The target was a HIT domain-containing protein from a Thermoplasmata archaeon.

Target sequence: MPPGTPSAEPCIFCDIVAHRAPAYLVYEDAEAIAFLDIFPFTRGHLLVVPRHHVPRLTDLAPEEHAPYIRALATICRRAERLSPDYNVTLNQGAAAGQIVFHLHFHVIPRYGEANPFTPSARRRLSEEEARALVAELSPP

Starting binder sequence: SQYDREFAAMVDSYIEQFKSLKKEMKSGILDQILEVLRQARAAKTKAEKLRKMREFSRLYHKLYLDYPKQLEREKREKQQ

The predicted pose of the binder on its target:
Amino acid sequence: MPPGTPSAEPCIFCDIVAHRAPAYLVYEDAEAIAFLDIFPFTRGHLLVVPRHHVPRLTDLAPEEHAPYIRALATICRRAERLSPDYNVTLNQGAAAGQIVFHLHFHVIPRYGEANPFTPSARRRLSEEEARALVAELSPP
Amino acid sequence: SQYDREFAAMVDSYIEQFKSLKKEMKSGILDQILEVLRQARAAKTKAEKLRKMREFSRLYHKLYLDYPKQLEREKREKQQ
């Protein structure tokens, strides 16, 4: 939600943070939660979400920056179990491709394929693939 | 205006994304998303564009919540 917007609409990532909605979780701590994107660009596409609901990185309080980046780095290390190469991206604002207005980084493993950032590249995550990924990406 | 051109390009990208997803799954919510995106593309004012994008976001929230149930329905249908 842009600054100056009325009361926030219901937020799916807030619901996931509060465990009110299901998600394929691979990590959580006091600062952040990470789970599989159900419409991934590539296998193992992860979302890294701060528990605090703010729409933009610039809305996150400065003291929350370091803990959030530490969580992101942890998830990047988990993604390295799938591939040594991955994109870390942030879409800030609707024009940049943000659909859910709760701050989140994408961690998108790469496997040598053509450009996965095309509109038609998104696909749905099957339950079978999700279970395999959760097992692979969770702590041993 | 530049805003109008950039907005149209963004909406066209979303339309393509959700059309592609529709090829993989049946969902009335996907049909509603595509209709709202078409309306956003046709909107004349910035206020109406924003209103439609908020509606799109709410529908995406619903799609996300419905997704586990959609997977379970498809699993049962395939077993028949």

All structures and outcomes below are model predictions, and none was tested experimentally.

## Trial 1: M10I

M10I ranked about level with the starting design, which remained the template. In the binder's first helix, M10 lay against target A94 and A95, whereas the shorter, branched isoleucine only grazed this loop region. Binder Y3 and M53 picked up contacts with the same alanines, which may have offset the loss.

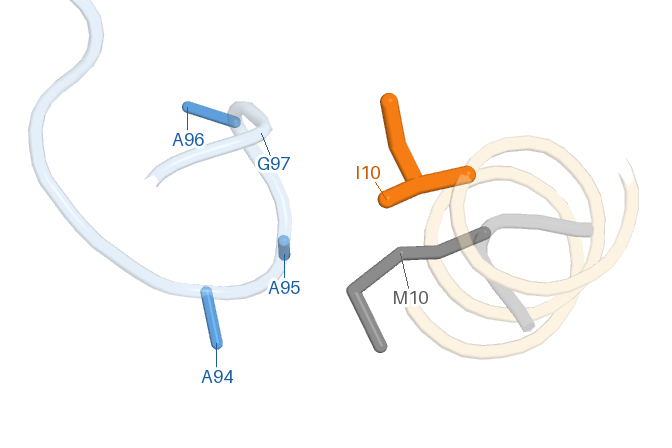
M10I beside target A94, A95, A96 and G97, with the old side chain in gray, the new one in orange and target residues in blue. The close-ups each come from a single predicted structure, whose polar contacts are dashed; the text counts only contacts that most of the models share.

## Trial 2: E16T + H61L

With E16T + H61L, the binder was far less likely to bind, by the model, and could not be placed reliably. Binder E16 had rested on target P119, while H61, in the third helix, had contacted target P10 and I12 and hydrogen-bonded to D15. Leucine cannot make that bond, and threonine is less suited to a helix than glutamate. Either could have contributed, and both were dropped.

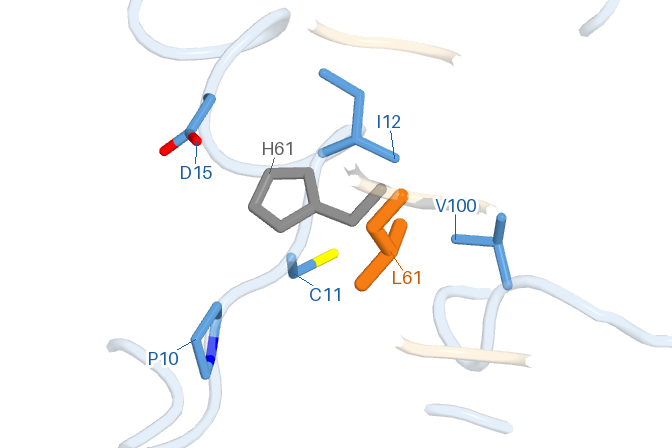
H61L with target P10, C11, I12, D15 and V100.

## Trial 3: F18Y

F18Y made no appreciable difference to the ranking and was not kept. Binder F18, in the first helix, packed against target I99, which the tyrosine only brushed. The added hydroxyl found no hydrogen-bond partner on the target, and the weakened contact appeared to matter little.

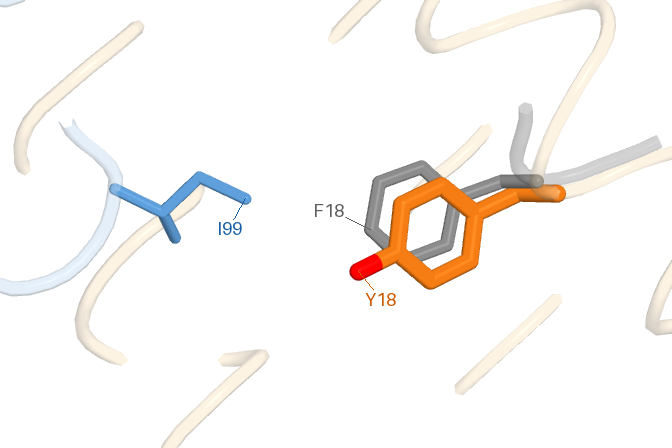
F18Y next to target I99.

## Trial 4: E16Q

E16Q scored on a par with the template, which was retained. Glutamine lay against target P119 just as glutamate had. The two side chains are similar in size, so the result suggested that this contact did not need a negative charge.

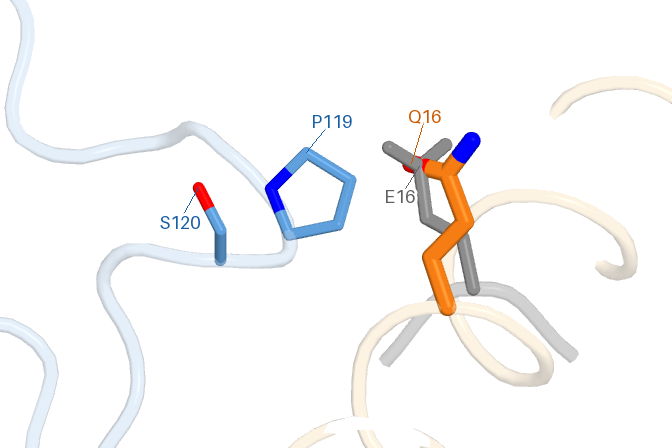
E16Q near target P119 and S120.

## Trial 5: E16N + R58Q

The pair E16N + R58Q left predicted binding essentially unchanged and was not adopted. The shorter N16 scarcely reached target P119. In the binder's third helix, R58 had formed a salt bridge with target E9, but Q58 held no stable contact. Neither original interaction seemed essential, although new contacts from binder Q17 and S20 may have compensated.

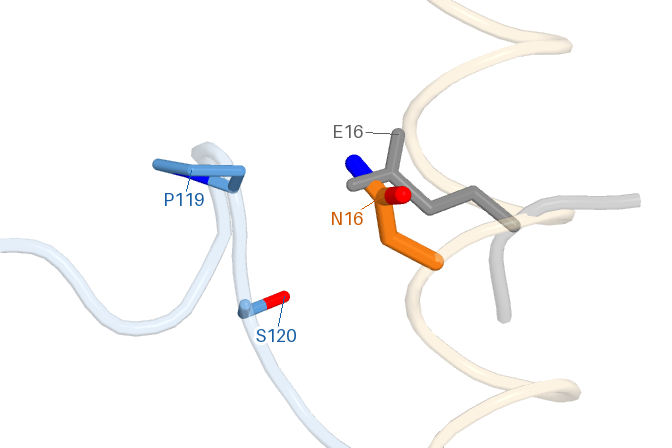
E16N near target P119 and S120.

## Trial 6: Y64W

Y64W was predicted to bind far better and became the template. In the binder's third helix, Y64 had sat against target I12, I16 and I38. Tryptophan kept these contacts and extended to F13 and F35. Its larger ring system probably filled this hydrophobic pocket more completely, burying surface that tyrosine could not reach.

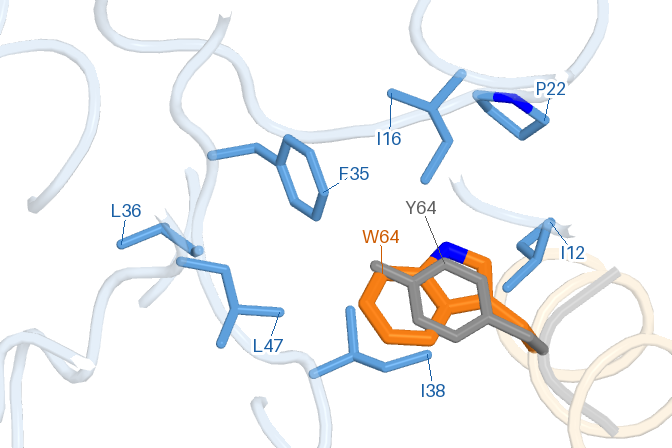
Y64W among target I12, I16, P22, F35, L36, I38 and L47.

## Trial 7: Y60N

Y60N ranked far worse than the Y64W template and was discarded. Binder Y60, one helical turn from W64, had packed against target F39, I99 and V100. Asparagine lost F39 and made only glancing contact with the other two. A small polar amide was apparently a poor replacement for an aromatic ring on this nonpolar surface.

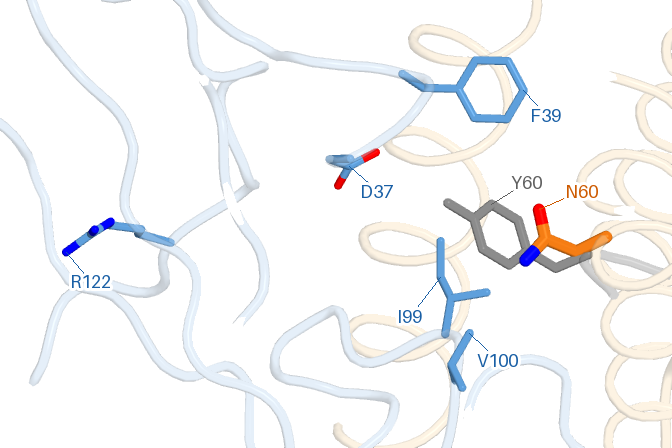
Y60N with target D37, F39, I99, V100 and R122.

## Trial 8: E24D + L63E

E24D + L63E scored far below the template, and neither substitution was kept. Binder E24, at the end of the first helix, had lain along target R123 and hydrogen-bonded to the backbone of R124; the shorter aspartate maintained neither interaction. Binder E63 still touched target F39, but placed a charge where leucine had offered a hydrophobic surface. Both changes were plausible liabilities, and their effects could not be separated.

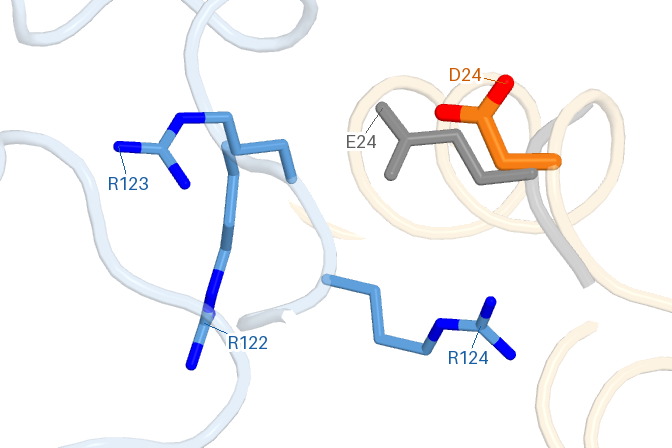
E24D beside target R122, R123 and R124.

## Trial 9: E74I

After E74I, the model rated binding far less likely, so the template stood. Binder E74, late in the third helix, formed a salt bridge with target R124. Isoleucine still touched the arginine but could not pair with its charge. This suggested that the electrostatic interaction, more than simple contact, gave the position its value.

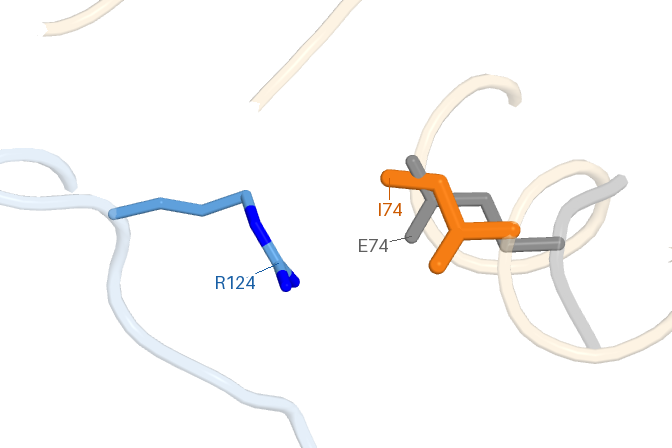
E74I opposite target R124.

## Trial 10: Y67W

Y67W ranked worse and was set aside. Like tyrosine, tryptophan at this third-helix position packed against target Y24, I38, R124 and L125, but the hydrogen bond to the L125 backbone disappeared. The larger ring thus reached no new partners and probably paid for the loss of the tyrosine hydroxyl.

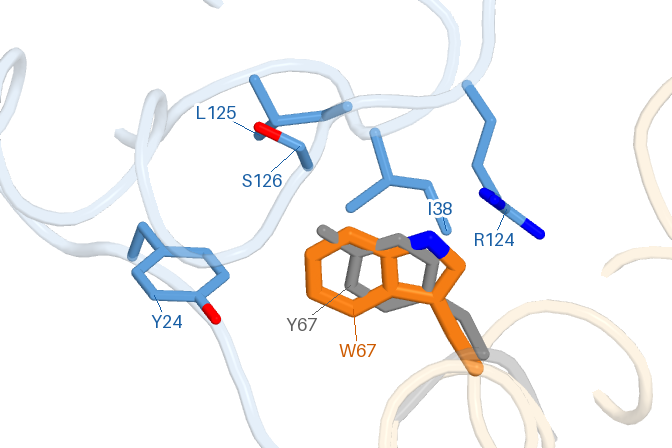
Y67W with target Y24, I38, R124, L125 and S126.

## Trial 11: L21M

L21M was predicted to bind worse than the template and was not carried forward. Binder L21, in the first helix, fitted against target F39, R123 and R124. Methionine kept F39 but exchanged the two arginines for R122. Branched leucine may have matched this site better than a linear, more flexible chain of similar hydrophobicity.

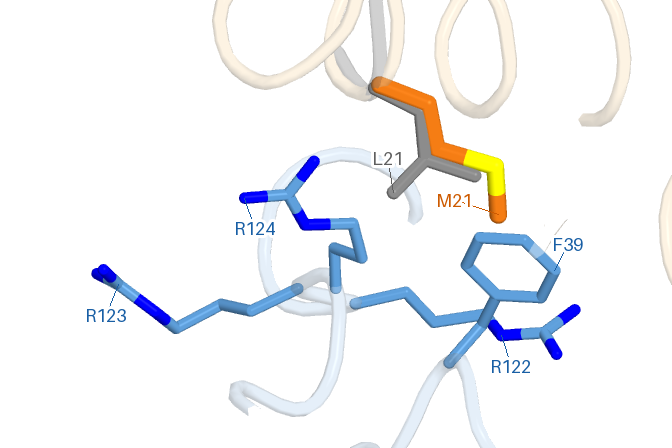
L21M among target F39, R122, R123 and R124.

## Trial 12: M10E + L63P

M10E + L63P fell far below the template, gave no dependable binding pose and was rejected. Binder M10 had contacted target A95 and G97, and L63 had contacted target F39. Glutamate brought a charge to a largely nonpolar contact, while proline probably disrupted the backbone hydrogen bonding of the third helix. Neither substitution was tested alone.

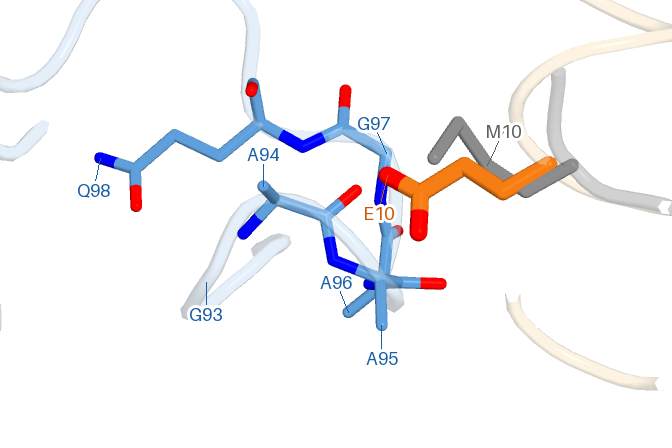
M10E laid onto the earlier design's pose, beside target G93, A94, A95, A96, G97 and Q98.

## Trial 13: S20N + F56L

S20N + F56L scored above the template, and both substitutions joined Y64W. Binder S20 had only skimmed target P119, S120 and R122, whereas the longer asparagine hydrogen-bonded to the P119 backbone. In the third helix, L56 preserved the packing of F56 against target I99, and binder F18 also came into contact with that residue. The gain could have come from the new bond, the repacking or both.

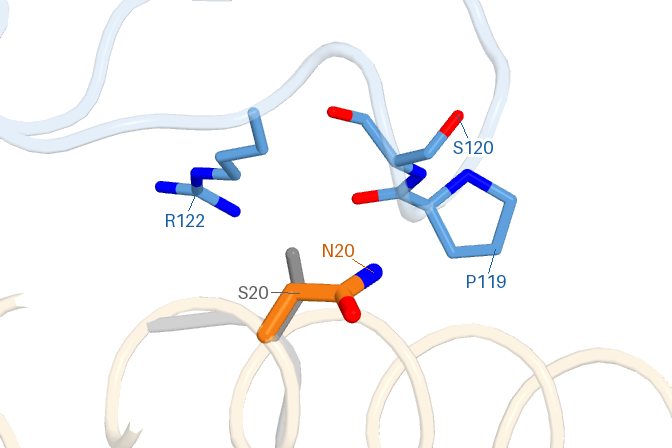
S20N near target P119, S120 and R122.

## Trial 14: L65I

L65I ranked much the same as the updated template and was not retained. Isoleucine kept the leucine's contact with target I12 and added A21, while nearby binder Y67 gained packing on target F39 but lost it on Y24 and L125. These shifts may have cancelled out, leaving no evident preference between the two isomers.

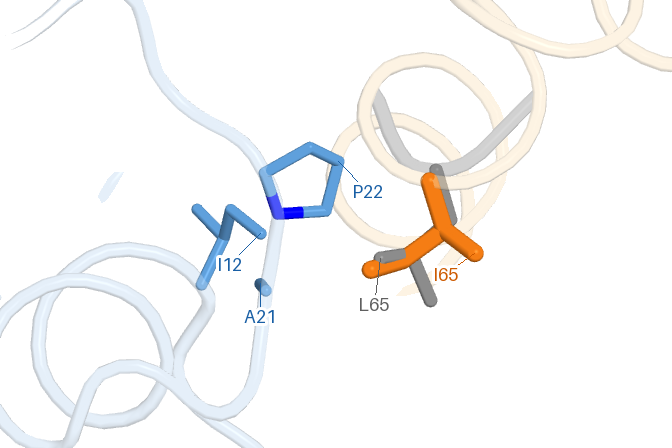
L65I with target I12, A21 and P22.

## Trial 15: M53R + E74F

The M53R + E74F variant was predicted to bind far worse, leaving the template unchanged. In the binder's third helix, R53 kept the methionine's contact with target A94 and added F101. F74 lay against target R124 without the salt bridge. Because E74I had also removed that bridge and ranked far worse, E74F was the likelier cause, although a cost from R53 could not be excluded.

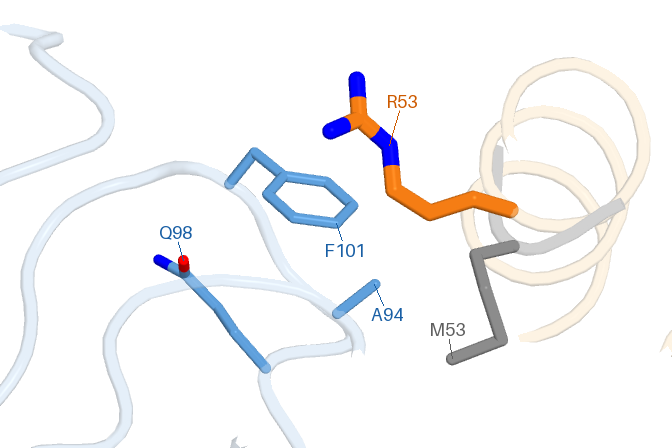
M53R beside target A94, Q98 and F101.

## Trial 16: M53F

M53F neither raised nor lowered the ranking appreciably, and methionine was kept. Phenylalanine contacted target F101 as well as A94, while binder Y60 lost a hydrogen bond to target R122. The additional aromatic contact brought no net predicted benefit.

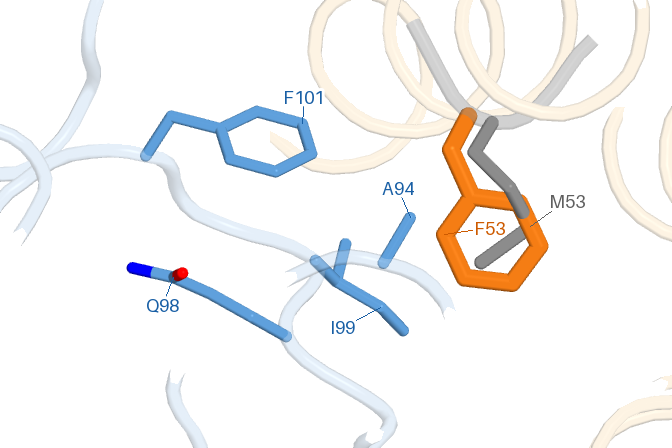
M53F beside target A94, Q98, I99 and F101.

## Trial 17: P68F

P68F made binding more likely, by the model, and entered the template. Binder P68, one turn beyond W64, had hardly reached target P22. Phenylalanine spread across target P22, A23, Y24 and I38, and binder Y67 gained a hydrogen bond to Y24, although W64 lost some packing. The ring probably helped by covering unused hydrophobic surface, and removing a proline may also have steadied the helix.

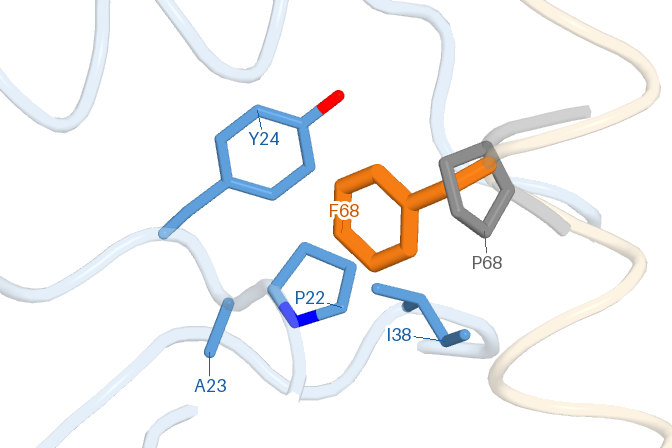
P68F against target P22, A23, Y24 and I38.

## Trial 18: M53A

M53A scored about the same as the template, which was left as it was. Alanine gave up the contact with target A94 and touched F101 instead. Since methionine, phenylalanine and alanine all ranked alike, side-chain size at binder position 53 appeared to matter little.

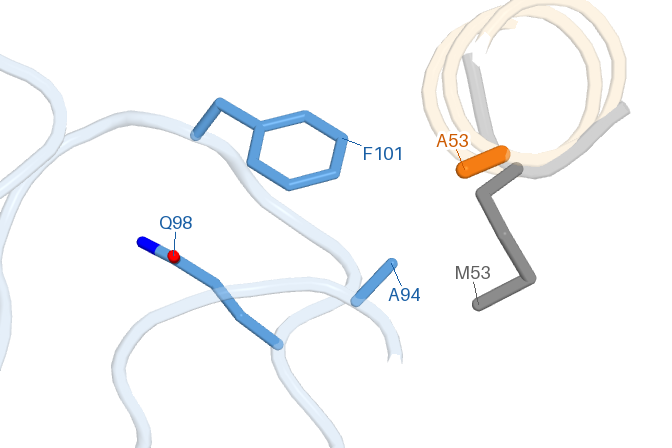
M53A beside target A94, Q98 and F101.

## Final design and target preferences

The best design carried S20N + F56L + Y64W + P68F. It ranked far better than the starting binder, and its interface was predicted with confidence.

Final binder sequence: SQYDREFAAMVDSYIEQFKNLKKEMKSGILDQILEVLRQARAAKTKAEKLRKMRELSRLYHKLWLDYFKQLEREKREKQQ

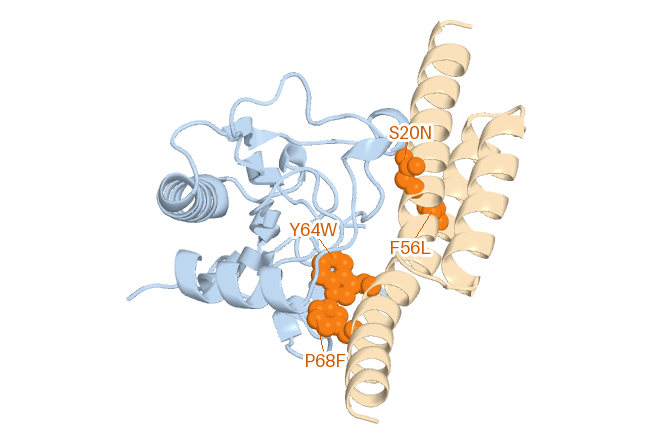
The final complex, with the target in pale blue, the binder in pale orange and side chains that differ from the start as orange spheres.

The predictions favored a row of aromatic residues along the binder's third helix: Y60 on target F39, I99 and V100, W64 in the pocket formed by target I12, I16, F35 and I38, and F68 across target P22 to Y24. Position 67 favored tyrosine over tryptophan, probably for its hydrogen bond to the target L125 backbone. Binder position 74 favored glutamate opposite target R124, and position 21 favored leucine over methionine against target F39 and R123. N20 and L56 were supported only as a pair.

Binder positions 10, 16, 18, 53, 58 and 65 accepted some substitutions without predicted gain. The changes to avoid, by the model, were a small polar residue at 60 and a nonpolar one at 74. Binder E24, H61 and L63 were altered only in pairs that ranked far worse, so the cautious choice was to keep them, and to keep charge or proline away from the contact with target F39.